Fitting a nanobody to the helix and strand of a BolA-like protein

A surface where a helix lies beside a beta strand poses two chemical problems at once. The helix presents mostly side chains, some greasy and some charged, while an exposed strand can also offer backbone groups that demand precisely placed hydrogen bonds. Here a nanobody faces such a surface on BolA-like protein 3 from Paramecium. Every structure and binding outcome below is a computed prediction, and none comes from an assay.

Target sequence: MLRKLFFSFSQDIEKVMADKLTQVLKATKVEVIDTSGGCGSMYRLEIESPEFQGKSKVKQHQMVVDALKAELAGAHGYSIKTNIPK

Starting nanobody: QLQLQESGPGLVKPSETLSLTCTVSGGSESGSNYQWGWIRQPPGKGLEWIGHIYYGENPIYNPSLENRVTISVDTSKNQFSLKLSSVTAADTAVYYCARGRITDDGSLWGFTGYRGQGTLVTVSS

Predicted starting complex, target first:
Amino acid sequence: MLRKLFFSFSQDIEKVMADKLTQVLKATKVEVIDTSGGCGSMYRLEIESPEFQGKSKVKQHQMVVDALKAELAGAHGYSIKTNIPK
Amino acid sequence: QLQLQESGPGLVKPSETLSLTCTVSGGSESGSNYQWGWIRQPPGKGLEWIGHIYYGENPIYNPSLENRVTISVDTSKNQFSLKLSSVTAADTAVYYCARGRITDDGSLWGFTGYRGQGTLVTVSS
């Protein structure tokens, strides 16, 4: 049963992106929010992943965008926050 | 007072390479914490991301264009460029360059960051 019950993330694309980040980056915390009112043009992304250990902020953000390049192709903008697990 | 200015030919013949340069002025910041990129808007259509590059990293491109596009940065001239090969009329658009800055709290890209005013490139015989 694949029910998107949570309204705020019940939009399929946000869940698809979050699941992809979790799988590709072995993320321990992922938040994906469409900040354009559901139009898919603006996103806020927050990812915590052990794969960021030892990497510069630039590289961490590049890893996120590379993992989601197909999903972000139609976006006008995004913000990315990356953290390393404690 | 950071400014981004697109430059390049406004008319390109089919099958040729579209080449644009974005010149960055008015800033005093180094290029190492920035992503640089291009977006376009075909007439009567929505915005389309072309690609971007972090300084010192490989570029990331829109999959629909990645076989024809190259983005590069020349930090010594405060410039970055777009080359789009084998153009057709479908590549006619207003092209915008943009810069995103990476900070501890996040980065911004596209119309939520700094962008130029745009330059129309027409692909026509």

Residues are numbered sequentially along each chain, without an antibody numbering scheme. Each step makes one or more substitutions in the running best, initially the starting nanobody. That design has no reliable modelled position on the target, so its contacts are unknown.

Step 1 is G106N in CDR3, the binder's third variable loop, where the glycine has no known partner. Against the running best, G106N likely loses on predicted binding. The variant has no dependable pose either. Glycine may allow a bend that asparagine makes harder, but no contacts are available to check this.

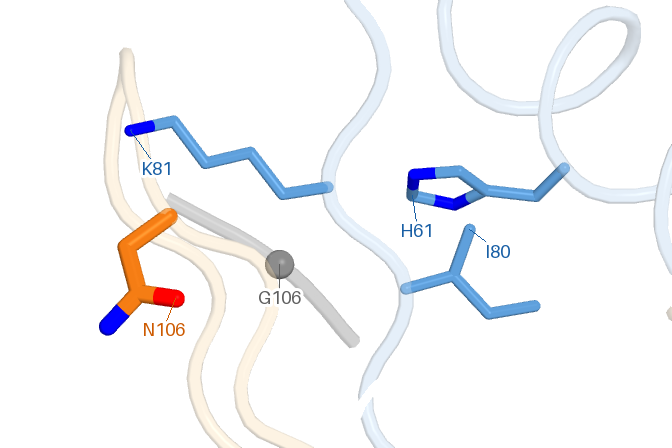
G106N near target H61, I80 and K81, with the old side chain in gray, the new one in orange and target residues in blue. The close-ups each come from a single predicted structure, whose polar contacts are dashed; the discussion ignores those that don't recur across predictions.

Step 2 combines D104S, L108F and W109K in CDR3, removing a negative charge, enlarging a hydrophobic side chain and trading an aromatic ring for a positive charge. In this mutant, predicted target binding is diminished. Its placement remains uncertain, and the loss cannot be assigned to any one substitution.

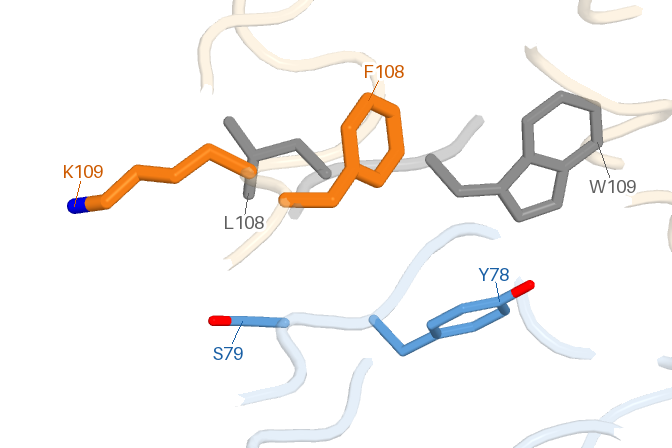
L108F and W109K beside target Y78 and S79.

Step 3 makes Y54K in CDR2, together with I102V and T112V in CDR3, again with no known contacts to begin from. Computed binding after these substitutions is reduced, tentatively. No trustworthy interface emerges to say whether the added charge, the shorter side chain or the missing threonine hydroxyl matters.

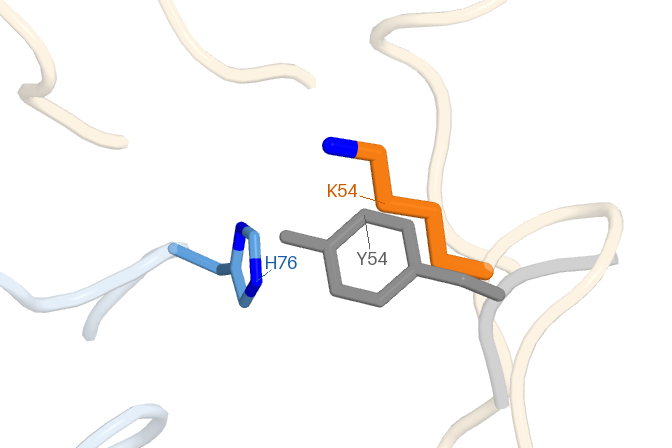
Y54K near target H76, with the old binder laid onto the new pose.

Step 4 cuts a bulky CDR3 tryptophan, whose partners are unknown, down to alanine. Swap in W109A and the nanobody ends up a weaker predicted binder. There is still no settled pose, though the result suggests that this position benefits from more than a methyl group.

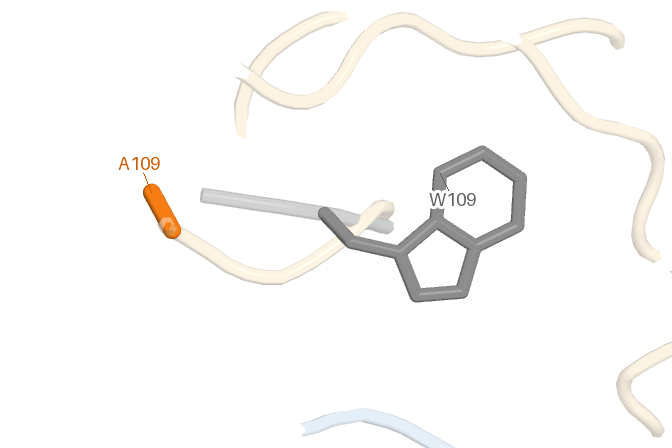
W109A, with the old binder laid onto the new pose and no target residue close enough to draw.

Step 5 returns to the CDR3 glycine with G106H. The modelled interaction between the target and this variant suffers, and its placement stays unresolved. Since asparagine and histidine both lose, the position may need glycine's small size or its backbone freedom.

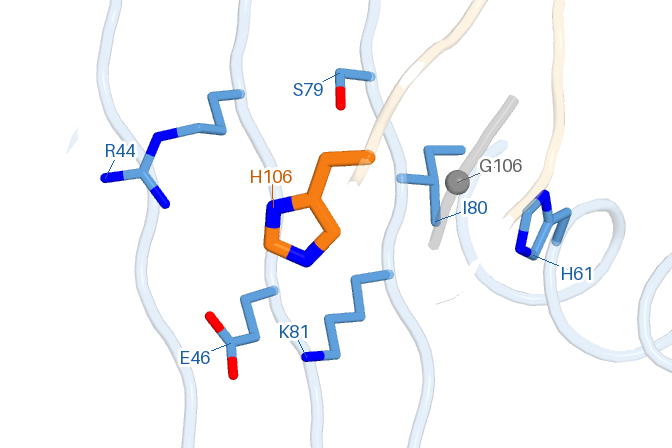
G106H among target residues including H61, S79, I80 and K81.

Step 6 is G110R, which puts a long, positively charged side chain on another CDR3 glycine with no assigned contacts. Against the running best, G110R likely wins on predicted binding, and it is carried forward.

The complex now has a credible pose. Binder R110 hydrogen bonds to the backbone of target L72, both hydrogen bonds to and rests against target Y78, and pairs its own backbone with that of target H76. Arginine offers a hydrocarbon stem for packing and a tip rich in hydrogen bond donors, a combination that plausibly anchors CDR3 where the target's helix turns toward its strand.

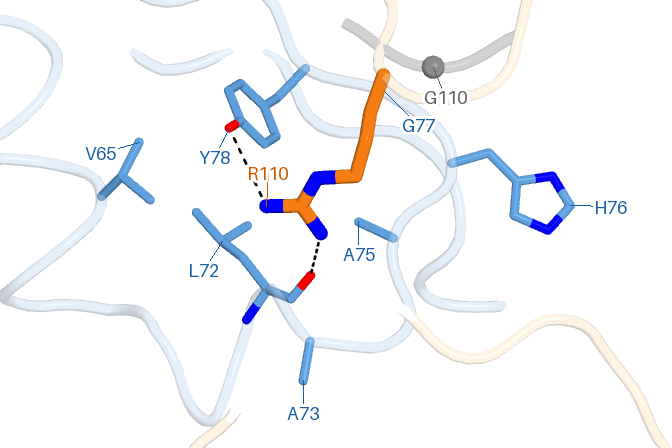
G110R with nearby target residues including L72, H76 and Y78.

Step 7 makes Y54L in CDR2, where the tyrosine lies against V58 and Q62 of the target helix. The mutant's predicted binding is greatly diminished, and it can no longer be placed reliably. Leucine is hydrophobic too, so the loss suggests that the reach, flat face or hydroxyl of tyrosine matters here.

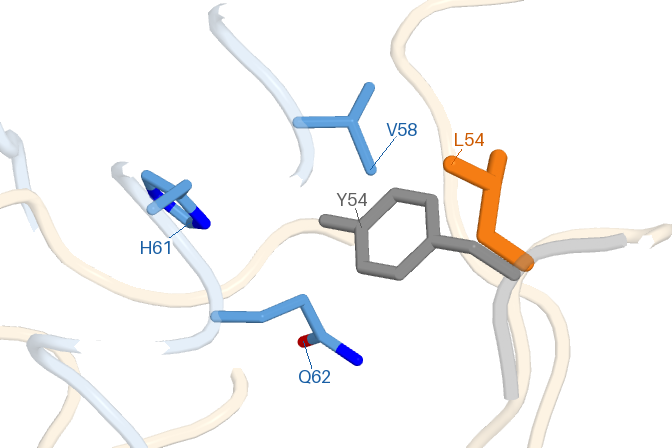
Y54L laid onto the earlier design's pose, beside target V58, H61 and Q62.

Step 8 is I60H, also in CDR2. The isoleucine sits against target Q62, V65, D66 and K69, along successive turns of the helix. Binding after I60H is tentatively predicted to be much reduced, with no convincing pose. Although most of those neighbors are polar, their carbon stems join the valine in a patch that probably suits a branched hydrocarbon better than a polar ring.

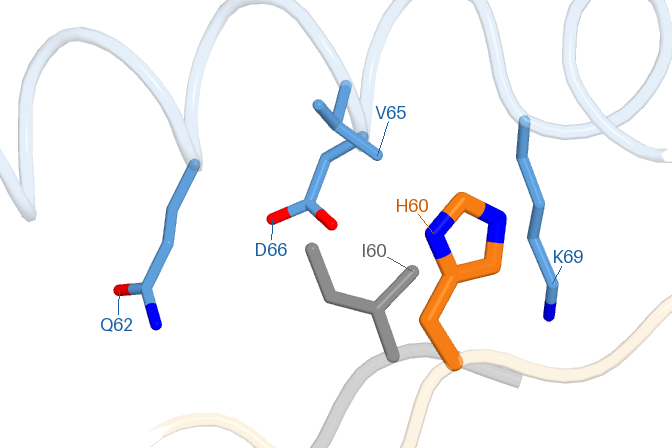
I60H beside target Q62, V65, D66 and K69.

Step 9 replaces CDR3 residue F111, which leans on target H76 and shares a backbone hydrogen bond with it. Swap in F111T and the nanobody is expected to be a far weaker binder. Its position on the target becomes uncertain. Threonine could in principle keep the backbone bond, which points to the phenyl ring as useful, either against the histidine or in shaping the loop.

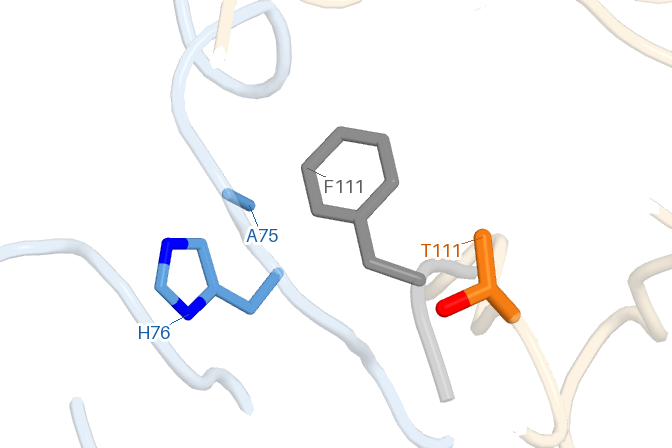
F111T laid onto the earlier design's pose, near target A75 and H76.

Step 10 combines Y54T, I102S and S107H. Binder Y54 contacts target V58 and Q62, binder I102 contacts target V58 and H61, and binder S107 just brushes the target strand from Y78 to I80. The predicted interaction suffers badly, leaving no dependable pose. Small polar residues may cover the helix poorly, and histidine may crowd the strand, but these effects cannot be separated.

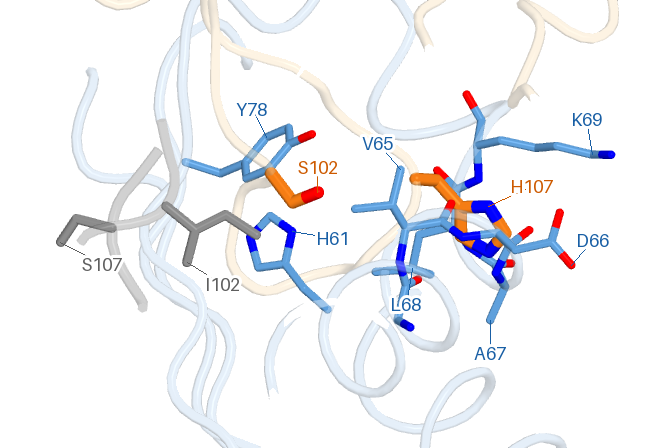
S107H and I102S laid onto the earlier design's pose, with target residues including H61, V65 and Y78.

Step 11 tries F111P, at the phenylalanine that meets target H76 through packing and a backbone bond. Against the running best, F111P likely loses heavily on predicted binding, and the pose is again unresolved. Proline lacks a backbone NH and restricts the chain, but the loss it shares with threonine is the aromatic ring, which may be the simpler explanation.

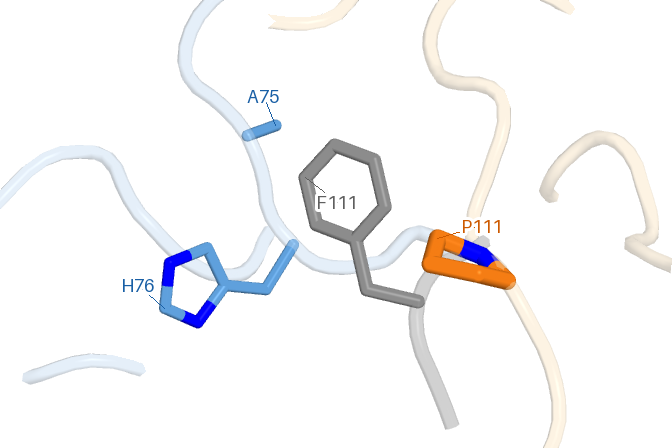
F111P laid onto the earlier design's pose, near target A75 and H76.

Step 12 moves to CDR1 with S32F, at a serine that only grazes target V58. In this mutant, computed binding is sharply diminished. With no reliable pose, the contacts do not explain why. One possibility is that a large ring disturbs the neighboring binder loops.

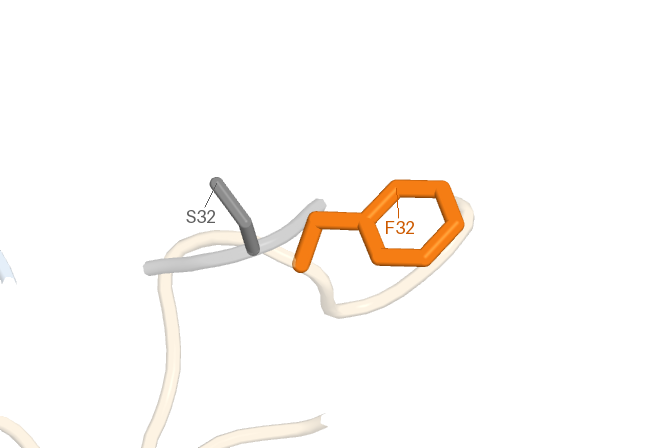
S32F laid onto the earlier design's pose, with no target residue close enough to draw.

Step 13 makes S107T, W109L and R110G in CDR3. The serine lightly touches the target strand, the tryptophan rests on target M42 and G77, and the arginine hydrogen bonds with target L72, H76 and Y78. Predicted binding after these substitutions is improved, tentatively, and all three are carried forward.

Binder T107 skims target H61, S79, I80 and K81, binder L109 settles against target S79, and binder G110 pairs its backbone with target Y78. The backbone bonds from binder G106 to target I80 and from binder L108 to target Y78 disappear, as does the packing of binder F111 on target H76. Elsewhere, binder Q35 gains a hydrogen bond to target Y78, while the binder's framework residues L47 and W49 gain packing on target H76 and K69, respectively.

The backbone partner of target Y78 has thus moved from binder position 108 to 110, suggesting that CDR3 slides along the strand and lets the framework sit closer. Because R110G restores the starting residue, the advantage over the start belongs to S107T, W109L or both. Leucine may offer a useful middle size at 109, given the earlier loss with alanine, but no variant isolates it.

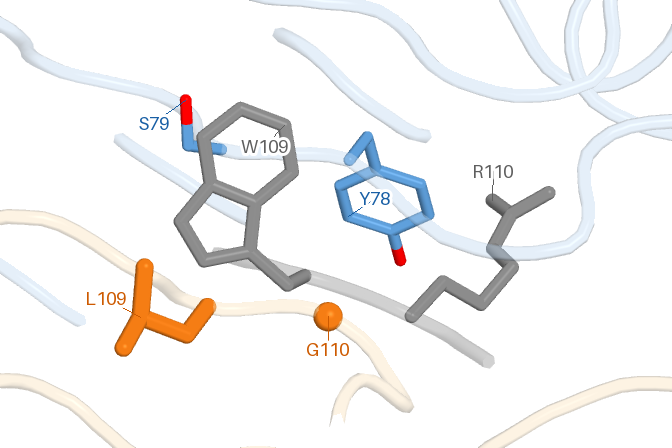
R110G and W109L beside target Y78 and S79, with the old binder laid onto the new pose.

Step 14 combines Q35L in CDR1 with I60T and G110A. Binder Q35 and G110 both hydrogen bond to target Y78, and binder I60 lies along the helix. The modelled interaction with this variant suffers severely.

Binder L35 makes no lasting target contact, and binder T60 only grazes target Q62 and V65. Binder W49 also loses its packing on target K69 and A73 and its backbone bond to the latter. Binder A110, however, keeps the backbone bond to target Y78 and adds packing there. The lost amide at 35 and the thinner helix coverage at 60 therefore look like the likelier causes, though neither is tested alone.

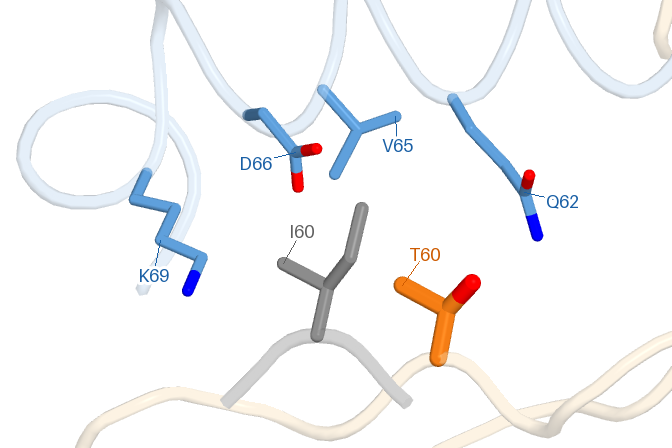
I60T beside target Q62, V65, D66 and K69.

Step 15 changes the helix-facing I60, the lightly engaged T107 and the strand-pairing G110 of the binder. Swap in I60Y, T107D and G110A and the result is a far weaker predicted binder, with no credible pose. Tyrosine may be too large for the helix patch, and aspartate may be costly to shield from water. G110A appears in both this variant and the previous one, so it cannot be cleared either.

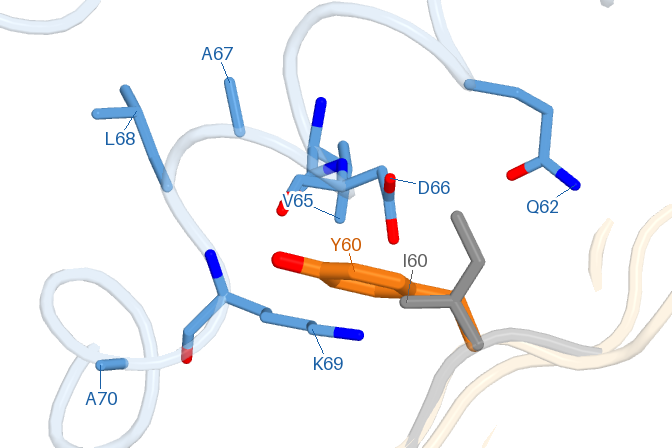
I60Y laid onto the earlier design's pose, with target residues including Q62, V65, D66 and K69.

Step 16 is I102V alone, shortening a CDR3 side chain that touches target V58 and H61. Against the running best, I102V likely wins on predicted binding, and it is carried forward. The valine keeps the contact with target H61 and gives up target V58, so the contacts do not explain the gain. A smaller hydrophobic group may let the loop seat more comfortably. The same substitution is part of the losing step 3, but there it has companions and a different background.

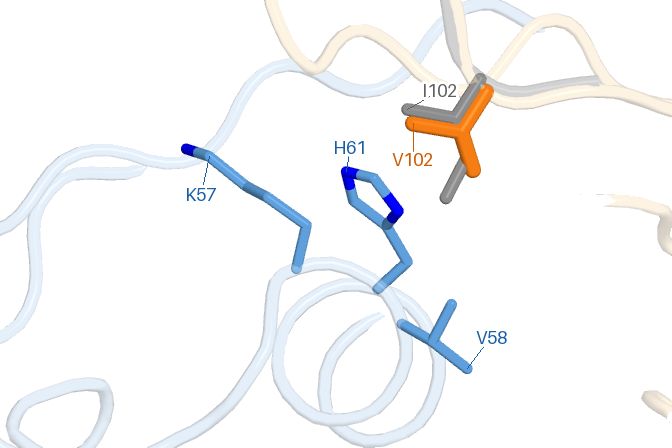
I102V near target K57, V58 and H61.

Step 17 makes G106L, at a glycine whose backbone now hydrogen bonds to target H61. The mutant's expected binding is greatly diminished, and its placement is uncertain. An amide, a ring and a hydrocarbon have all lost here, which suggests a need for glycine's size or flexibility regardless of polarity.

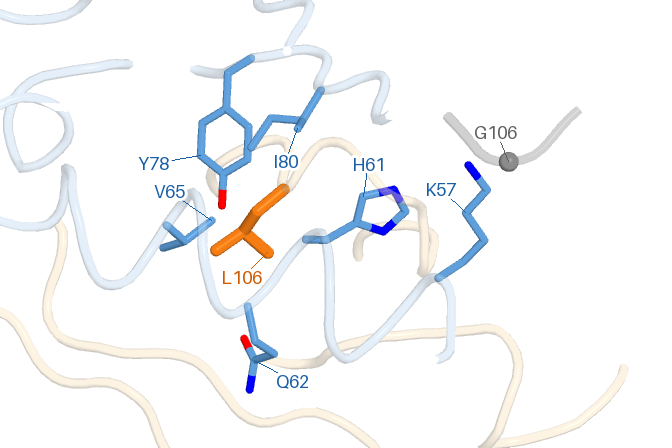
G106L laid onto the earlier design's pose, with target residues including H61, Y78 and I80.

Step 18 is T107F, at the threonine in glancing contact with target H61 and S79 through K81. The predicted interaction suffers greatly, with no reliable pose to inspect. Light contact need not mean spare room, and the ring may obstruct the loop's approach to the strand. That would fit the losing combination that places histidine here.

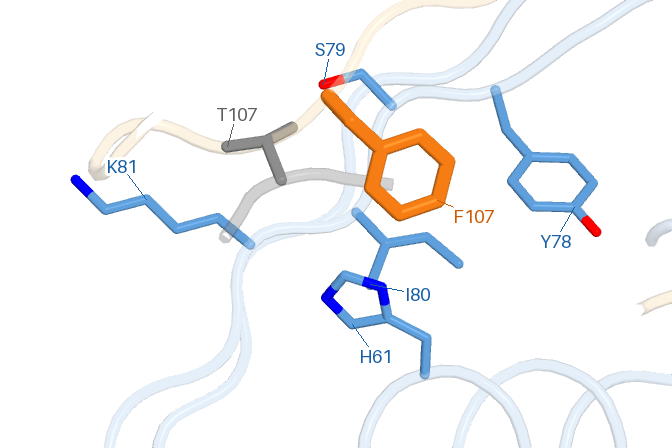
T107F beside target H61 and Y78 through K81.

The best design overall is the one from step 16, which differs from the start by I102V, S107T and W109L. It is predicted to bind far better than the start, and its modelled interface is moderately confident.

Final nanobody: QLQLQESGPGLVKPSETLSLTCTVSGGSESGSNYQWGWIRQPPGKGLEWIGHIYYGENPIYNPSLENRVTISVDTSKNQFSLKLSSVTAADTAVYYCARGRVTDDGTLLGFTGYRGQGTLVTVSS

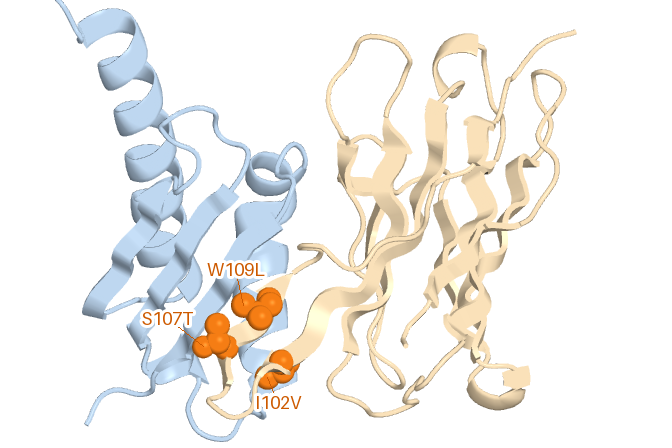
The whole final complex, with the target in pale blue, the binder in pale orange and the side chains that differ from the start as orange spheres.

Along the target helix, the predictions favor shaped hydrophobic side chains bordered by polar partners. Binder Y54 supplies an aromatic face for target V58 and Q62, binder I60 a branched hydrocarbon for the patch around target V65, and binder V102 a compact one for target H61. Binder H52 and N58 hydrogen bond with target Q62. The binder's framework contributes too, with W49 against target V65, K69 and A73, P63 against target K69 and A70, and an acidic E66 forming a salt bridge with target K69.

Along the target strand and the loop before it, they favor close backbone pairing, from binder L108 to target I80 and from binder G110 to target Y78. That pairing is supported by the L108 side chain against target H61, Y78 and I80, a hydrogen bond from binder Q35 to target Y78, and binder L47 and T112 against target H76 and G77.

The predictions favor keeping the binder's glycine at 106, the combination of threonine at 107 and leucine at 109, and, on evidence from the earlier pose, phenylalanine at 111. They disfavor bulky rings at 32 and 107, polar replacements at 60, and giving up the tyrosine at 54.